# Binding the strand edge and neighboring helices of an SDR oxidoreductase

The edge of a β-strand poses a mixed chemical problem. Its backbone amides and carbonyls need hydrogen-bond partners, while the nonpolar side chains around it need shelter from water. This target, an SDR family NAD(P)-dependent oxidoreductase from Stomatobaculum longum (possibly one domain of it), presents such an edge between helices.

Target sequence: MTKMPNMNADTSVSRCPAALLTGASRGIGRAIALQLAKSGYDLFLLARKEQEKLEDCAALCRATGVRVVTRLTDISDSAACAEAFSNFDRHFSALNLLVANAGISHLGLLQDMTPEDWDHMIRTDLSSCFYLSRLAIPRMLRVG

Starting binder, 64 residues: GRRILLIIAKSPEDIPNALRILRRLEKEFPDDEETRRFLERAARVMERFAGDDDDVVMVFIASN

Backbone model:
Amino acid sequence: MTKMPNMNADTSVSRCPAALLTGASRGIGRAIALQLAKSGYDLFLLARKEQEKLEDCAALCRATGVRVVTRLTDISDSAACAEAFSNFDRHFSALNLLVANAGISHLGLLQDMTPEDWDHMIRTDLSSCFYLSRLAIPRMLRVG
Amino acid sequence: GRRILLIIAKSPEDIPNALRILRRLEKEFPDDEETRRFLERAARVMERFAGDDDDVVMVFIASN
Repeated sequence: MTKMPNMNADTSVSRCPAALLTGASRGIGRAIALQLAKSGYDLFLLARKEQEKLEDCAALCRATGVRVVTRLTDISDSAACAEAFSNFDRHFSALNLLVANAGISHLGLLQDMTPEDWDHMIRTDLSSCFYLSRLAIPRMLRVG
Repeated sequence: GRRILLIIAKSPEDIPNALRILRRLEKEFPDDEETRRFLERAARVMERFAGDDDDVVMVFIASN
């Protein structure tokens, strides 16, 4: 069942649940975005690069009738995350679901991985989860 | 490769929705057994929190 977007919807009465998804341009992230849209979530989609693939994903999601906002964001950068959430606030009043599906994979054989490569990967993957959680949870707990 | 999936859900209704989506996604990767096993594990972890009355639930899933 398809629902037409309302350009002047009254935000004090009703709104669709909003989800923020990282890594949305390809793979599991893209598949998650499509399923969220089919479930009626308005979307804030992040990807590090690949603007065209991100917009292609957004177009498919919009075809289900939900609102979609995209942003290129490097989630390993705490300032970039904060800026992304400031942009989120311009479009959505609250956050219902965060799916962080991004991280650095070290491709190749384990014996080719230096301790520095490992540390960088752990800091980036783990730190990004912290950055996103800090910013997301207050927006999930927000009461008008 | 190595994967990390962090899911944070606001309400009891969002947790079952996330679970249903994870289970549907298994069908989207018929030839990728590693992805299917990861999604199965994520769904099993999420299921343990289904029906939880907390205001926010955070689930962190990592693959080896």

The binder lays its first strand along target residues N96 to A100, and its first helix against the target helix bearing I28, A31, I32 and Q35. Each variant is compared with the parent sequence, meaning the best design so far. All structures and effects described here come from a structure prediction model, so real binding may differ.

## The polar rim and the paired strand

After D14A, the binder is predicted to bind more loosely. In the parent sequence, binder D14 lies against target Y41 and N96 and hydrogen-bonds to them. Alanine's methyl group cannot form these bonds, and the model finds no reliable placement for the variant. The carboxylate probably helps anchor the start of the binder's first helix.

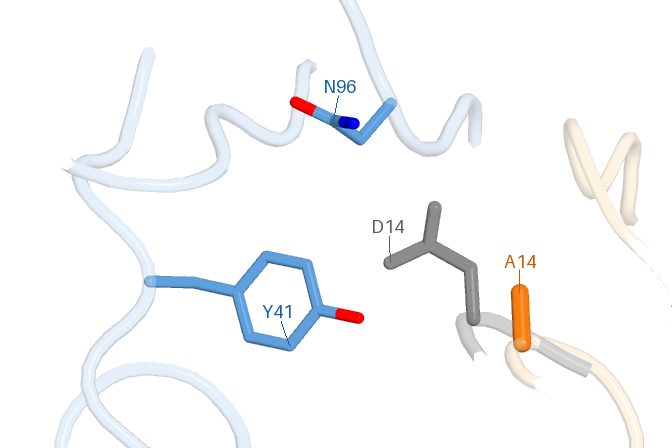
D14A beside target Y41 and N96, with the old side chain in gray, the new one in orange and target residues in blue. Each close-up shows one of several predicted models, with close polar atoms joined by dashes; the text goes by what most predictions agree on, which may be fewer bonds.

Here I8V+F60I keeps predicted binding steady. Binder V8 retains the backbone hydrogen bond to target L98 and still touches L98 and M140, though the shorter side chain no longer reaches S133. Binder F60 rests on target L126 and C129, whereas I60 finds no lasting partner. The lost contacts appear dispensable, but with no gain the parent sequence stays.

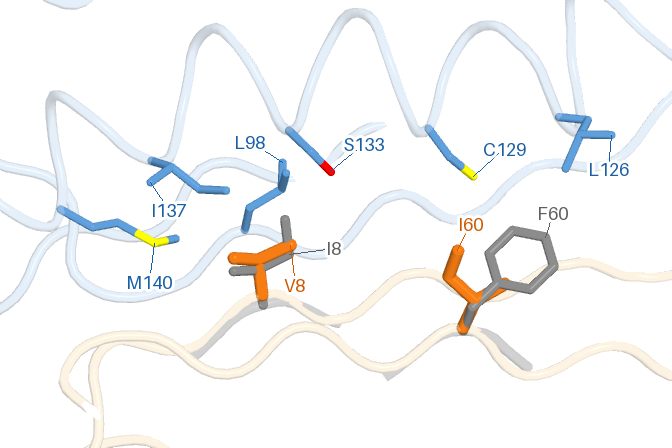
I8V+F60I among target L98, L126, C129, S133 and M140.

If you make L6R+K10E in this binder, predicted binding to the target goes down. Binder L6 nestles among target L98, A100 and C129 and pairs its backbone with A100. Binder K10 pairs its backbone with target N96 and leans on M140. The variant has no dependable modelled structure in complex. Burying arginine's charge among nonpolar groups could be costly, but the charge reversal at binder position 10 may also matter.

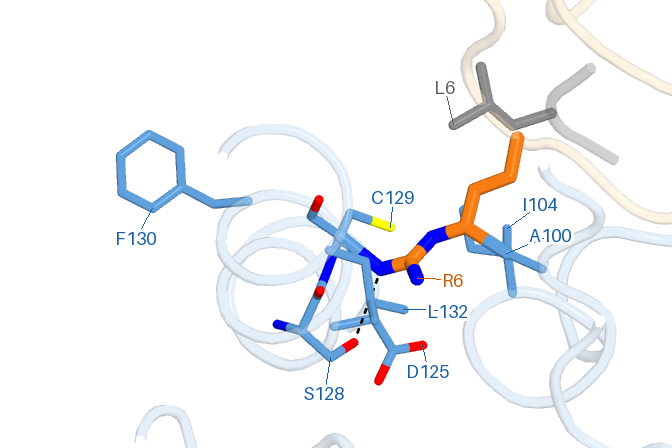
L6R near target A100, D125, C129 and L132.

After L6Y+L25F, the binder is expected to bind less tightly. Both leucines occupy largely nonpolar sites, with binder L25 sitting on target A31, I32 and Q35. Rigid aromatic rings may crowd spaces that suit leucine. The model cannot settle on how this variant docks, however, and either change could be responsible.

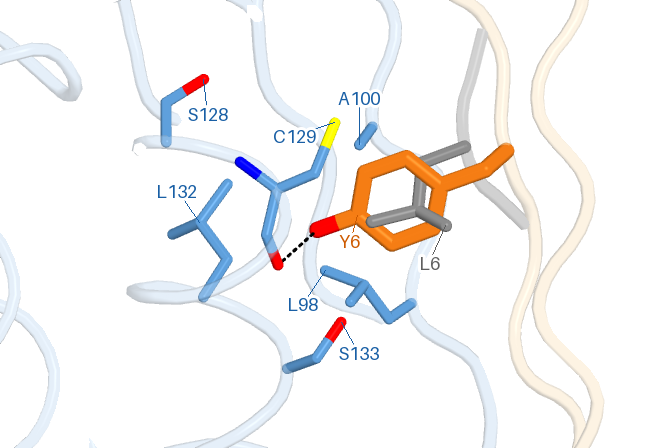
L6Y near target L98, A100, C129 and S133.

## The helix-to-helix face

Here N17M leaves predicted binding about level. Binder N17 hydrogen-bonds to target Y41, while methionine gives up that bond and lies across S39 and Y41. Elsewhere, binder F38 comes to touch target I28. The added packing may offset the lost bond, and the parent sequence is retained.

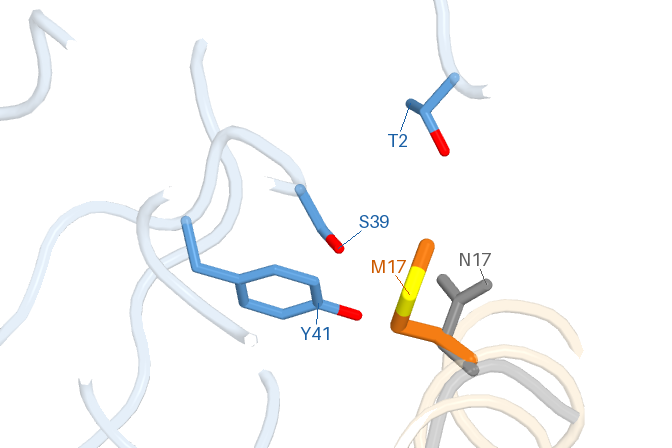
N17M near target S39 and Y41.

If you make I15A+R24E, predicted binding goes up sharply, and this variant becomes the parent sequence. Binder position 15 has no persistent target contact as either residue. Binder R24 rests against target Q35, which E24 only grazes, and binder A18 gains contact with target L97. A smaller residue at binder position 15 might let the helix settle closer to the target strand, but the contacts do little to explain so large a gain, and neither change is tested alone.

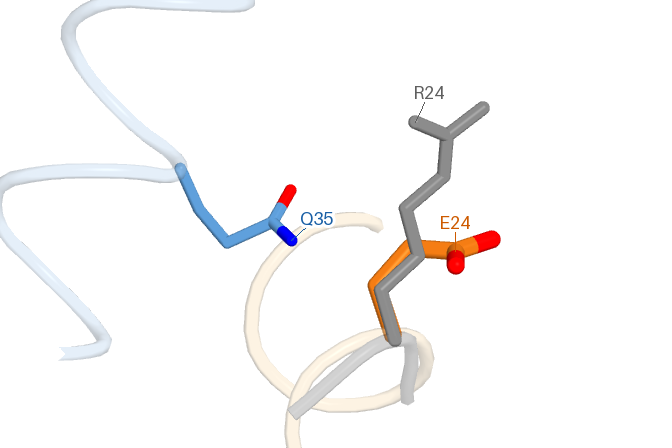
R24E beside target Q35.

After E24K+M58K, the binder is predicted to bind tighter, so both changes are carried forward. Binder K24 restores packing against target Q35, plausibly through lysine's long hydrocarbon stem. Binder M58 only brushes target S133, and K58 has no stable contact.

The interface also shifts more widely. Binder I7, L39 and V57 now meet target V99, I28 and M140, respectively. Binder R3 leaves target I28, binder V56 leaves target M140, and binder E28 loses a hydrogen bond to target Q35. The gain cannot be assigned to either lysine individually.

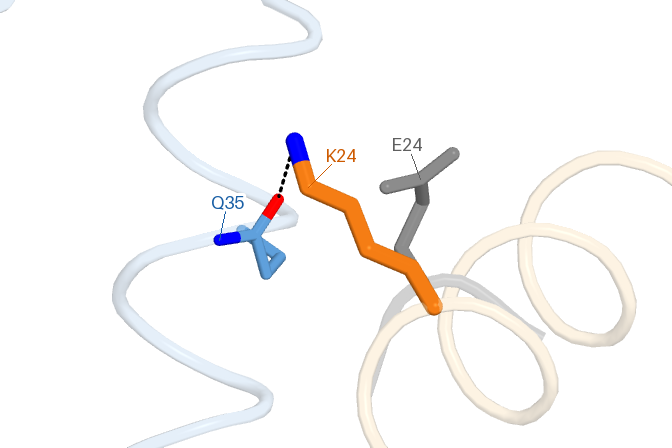
E24K beside target Q35.

Here L25Q lowers predicted binding steeply. Binder L25 covers target A31, I32 and Q35, but glutamine touches only A31. Because this change comes alone, the lesson is fairly direct: a polar amide of similar size seems a poor substitute for leucine's branched hydrocarbon on this patch.

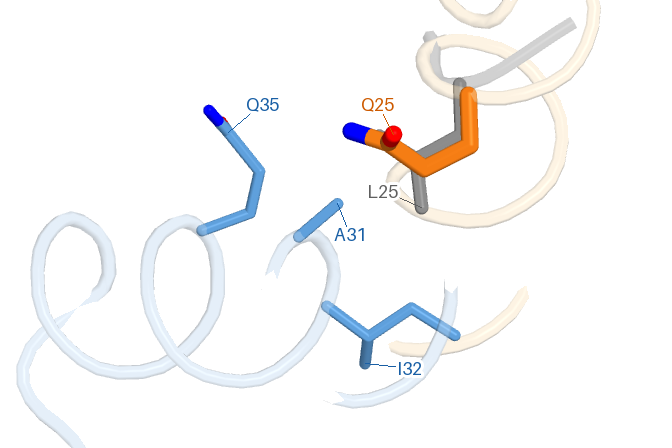
L25Q facing target A31, I32 and Q35.

## The strand's ends, its middle and the surrounding surface

If you make I4R+N17D, predicted binding drops a long way. In the current parent sequence, binder I4 pairs its backbone with target A102 and rests on D125 and L126. Arginine keeps the pairing, exchanges L126 for C129, and adds a hydrogen bond to the backbone of target D125. Binder D17 preserves asparagine's contacts with target Y41.

So little is visibly lost that the contacts do not account for the drop. Each change introduces a charge, and stripping water from charged groups may cost more than their hydrogen bonds repay.

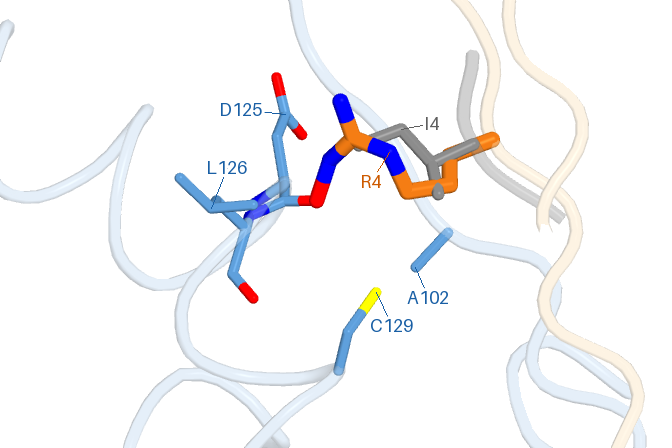
I4R among target A102, D125, L126 and C129.

After R37K, the binder is expected to bind as before. This position in the binder's second helix makes no sustained contact with the target as arginine or lysine, and the positive charge is conserved. The parent sequence keeps R37.

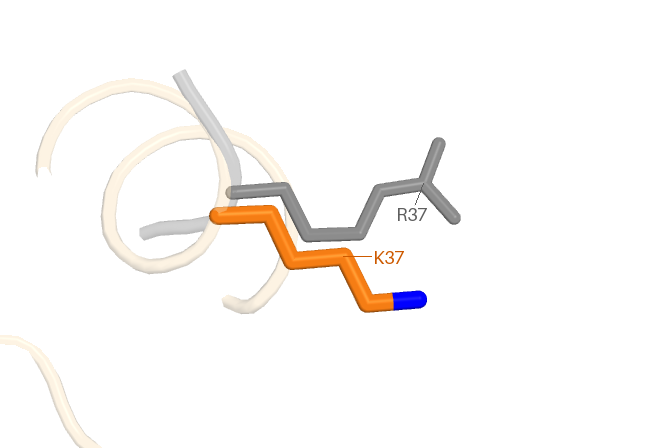
R37K, with no target residue close enough to be drawn.

Here L6Y+L22F weakens predicted binding. Binder Y6 keeps the backbone bond to target A100 and still touches A100 and C129. It gains a hydrogen bond to target S133 but loses leucine's contact with L98. Binder F22 rests on target I32, which L22 scarcely reaches. Around target I28, binder R3 returns and binder L39 withdraws, while binder E28 again bonds to target Q35.

Both variants containing L6Y fare worse, which suggests that tyrosine fits this site poorly, although each carries a second change.

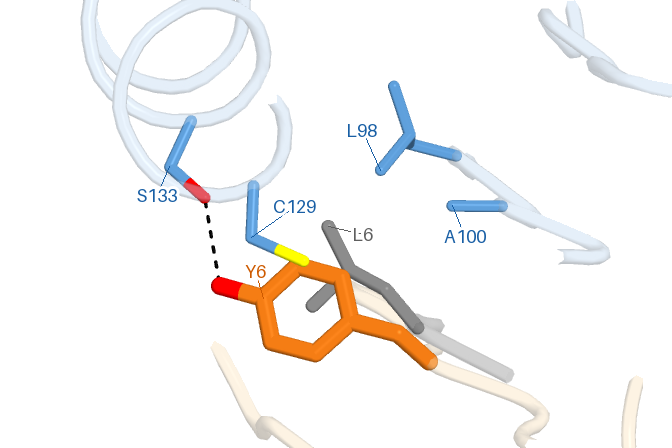
L6Y among target L98, A100, C129 and S133.

If you make I8V alone, predicted binding stays put. Valine again keeps the backbone bond to target L98 and the packing on L98 and M140, while giving up S133. Binder L6 also loses touch with target L98, as does binder L39 with target I28. Either β-branched side chain seems adequate here, consistent with how well both suit strands, and the parent sequence keeps I8.

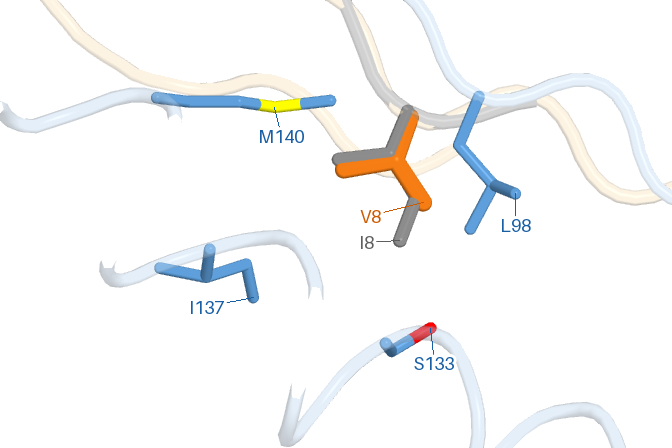
I8V near target L98, S133 and M140.

After L5Y+D14Q, the binder is predicted to bind far more loosely. In the parent sequence, binder L5 touches target N101 and binder D14 hydrogen-bonds to target Y41 and N96. The model gives no trustworthy arrangement for this variant. Glutamine can form hydrogen bonds, but it is longer than aspartate and uncharged. The result agrees with D14A in suggesting a need for the short carboxylate, though the bulkier tyrosine may share the blame.

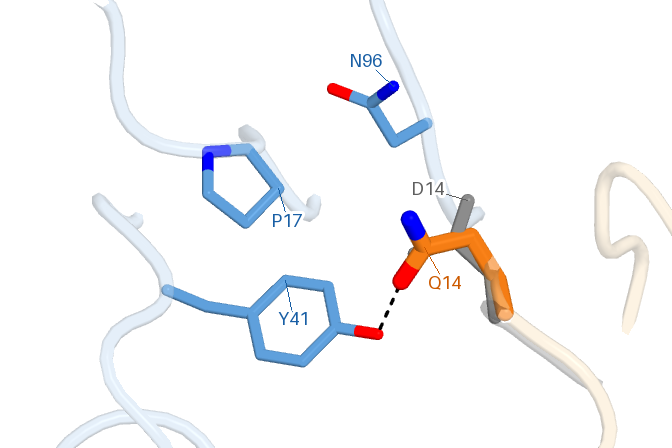
D14Q near target Y41 and N96.

## The rim and the binder's periphery

Here N17M, made on the updated parent sequence, holds predicted binding steady. Methionine once more trades the hydrogen bond to target Y41 for packing across S39 and Y41, and it is not carried forward. Compare this with D14A: binder positions 14 and 17 bond to the same target tyrosine, yet only 17 tolerates the nonpolar replacement tried.

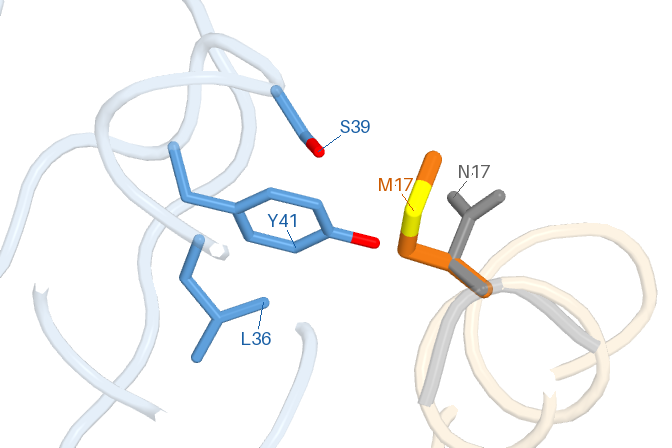
N17M near target L36, S39 and Y41.

If you make A50S, predicted binding goes up, and the change joins the parent sequence. Binder position 50 lies in a loop and has no steady contact with the target before or after. Binder L22 does gain packing on target I32. Serine might alter the loop's shape and thereby how the first helix sits, but that indirect route is only a guess.

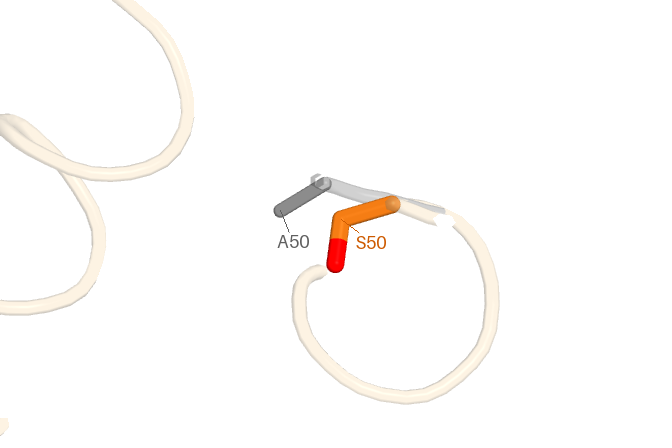
A50S, with no target residue near enough to be shown.

After I4R+K24E, the binder is expected to bind more loosely. Binder R4 keeps the backbone pairing with target A102 and bonds to the backbone of D125, but loses isoleucine's packing on that residue. Binder E24 makes only glancing contact with target Q35. Binder E28 gains a hydrogen bond to Q35, while binder I21 and L22 both come away from target I32.

That lost nonpolar packing may explain the decline. Neither change is isolated, and E24 also appears in an earlier, much improved variant, so glutamate there is not ruled out.

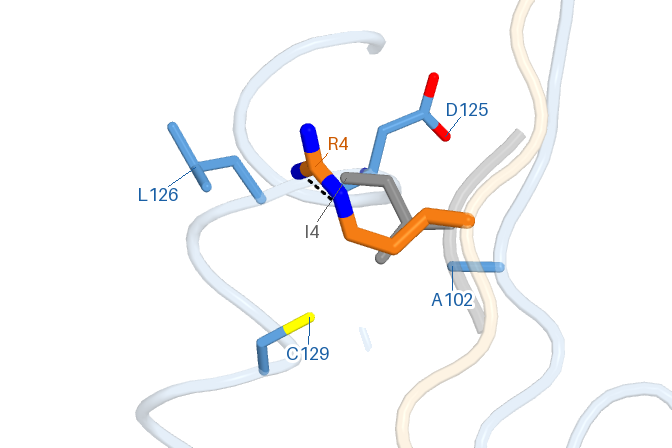
I4R near target A102, D125, L126 and C129.

## What the target asks of a binder

The best design overall is the A50S variant, which differs from the start by I15A+R24K+A50S+M58K. Its interface is modelled with confidence, and it is predicted to bind far better than the starting binder.

Final sequence: GRRILLIIAKSPEDAPNALRILRKLEKEFPDDEETRRFLERAARVMERFSGDDDDVVKVFIASN

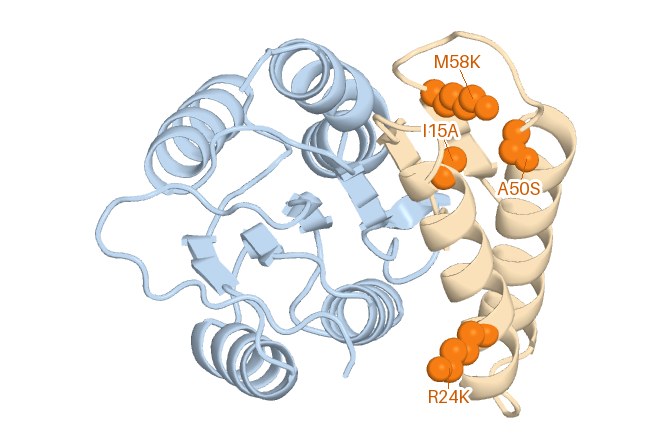
The whole final complex, with the target in pale blue, the binder in pale orange and the side chains that differ from the start as orange spheres.

The predictions favor a binder that extends the target's sheet, with the backbone of binder positions 4, 6, 8 and 10 pairing with target A102, A100, L98 and N96. They favor aliphatic side chains along that strand: isoleucine at 4, leucine at 6, and isoleucine or valine at 8. Variants with arginine at 4 or 6, or tyrosine at 6, all fare worse, though always alongside another change.

On the binder's first helix, the clearest predicted preferences are aspartate at 14, facing target Y41 and N96, and leucine at 25, covering target A31, I32 and Q35. Avoid removing that carboxylate or making that leucine polar. Binder I21 and L22 add cover over target I32, and lysine at 24 suits target Q35, on less direct evidence. Binder position 17 accepts asparagine or methionine.

The favored design also has alanine at 15, serine at 50 and lysine at 58, none in steady contact with the target. Such positions deserve attention, provided the strand pairing, the aspartate anchor and the nonpolar helix face stay intact.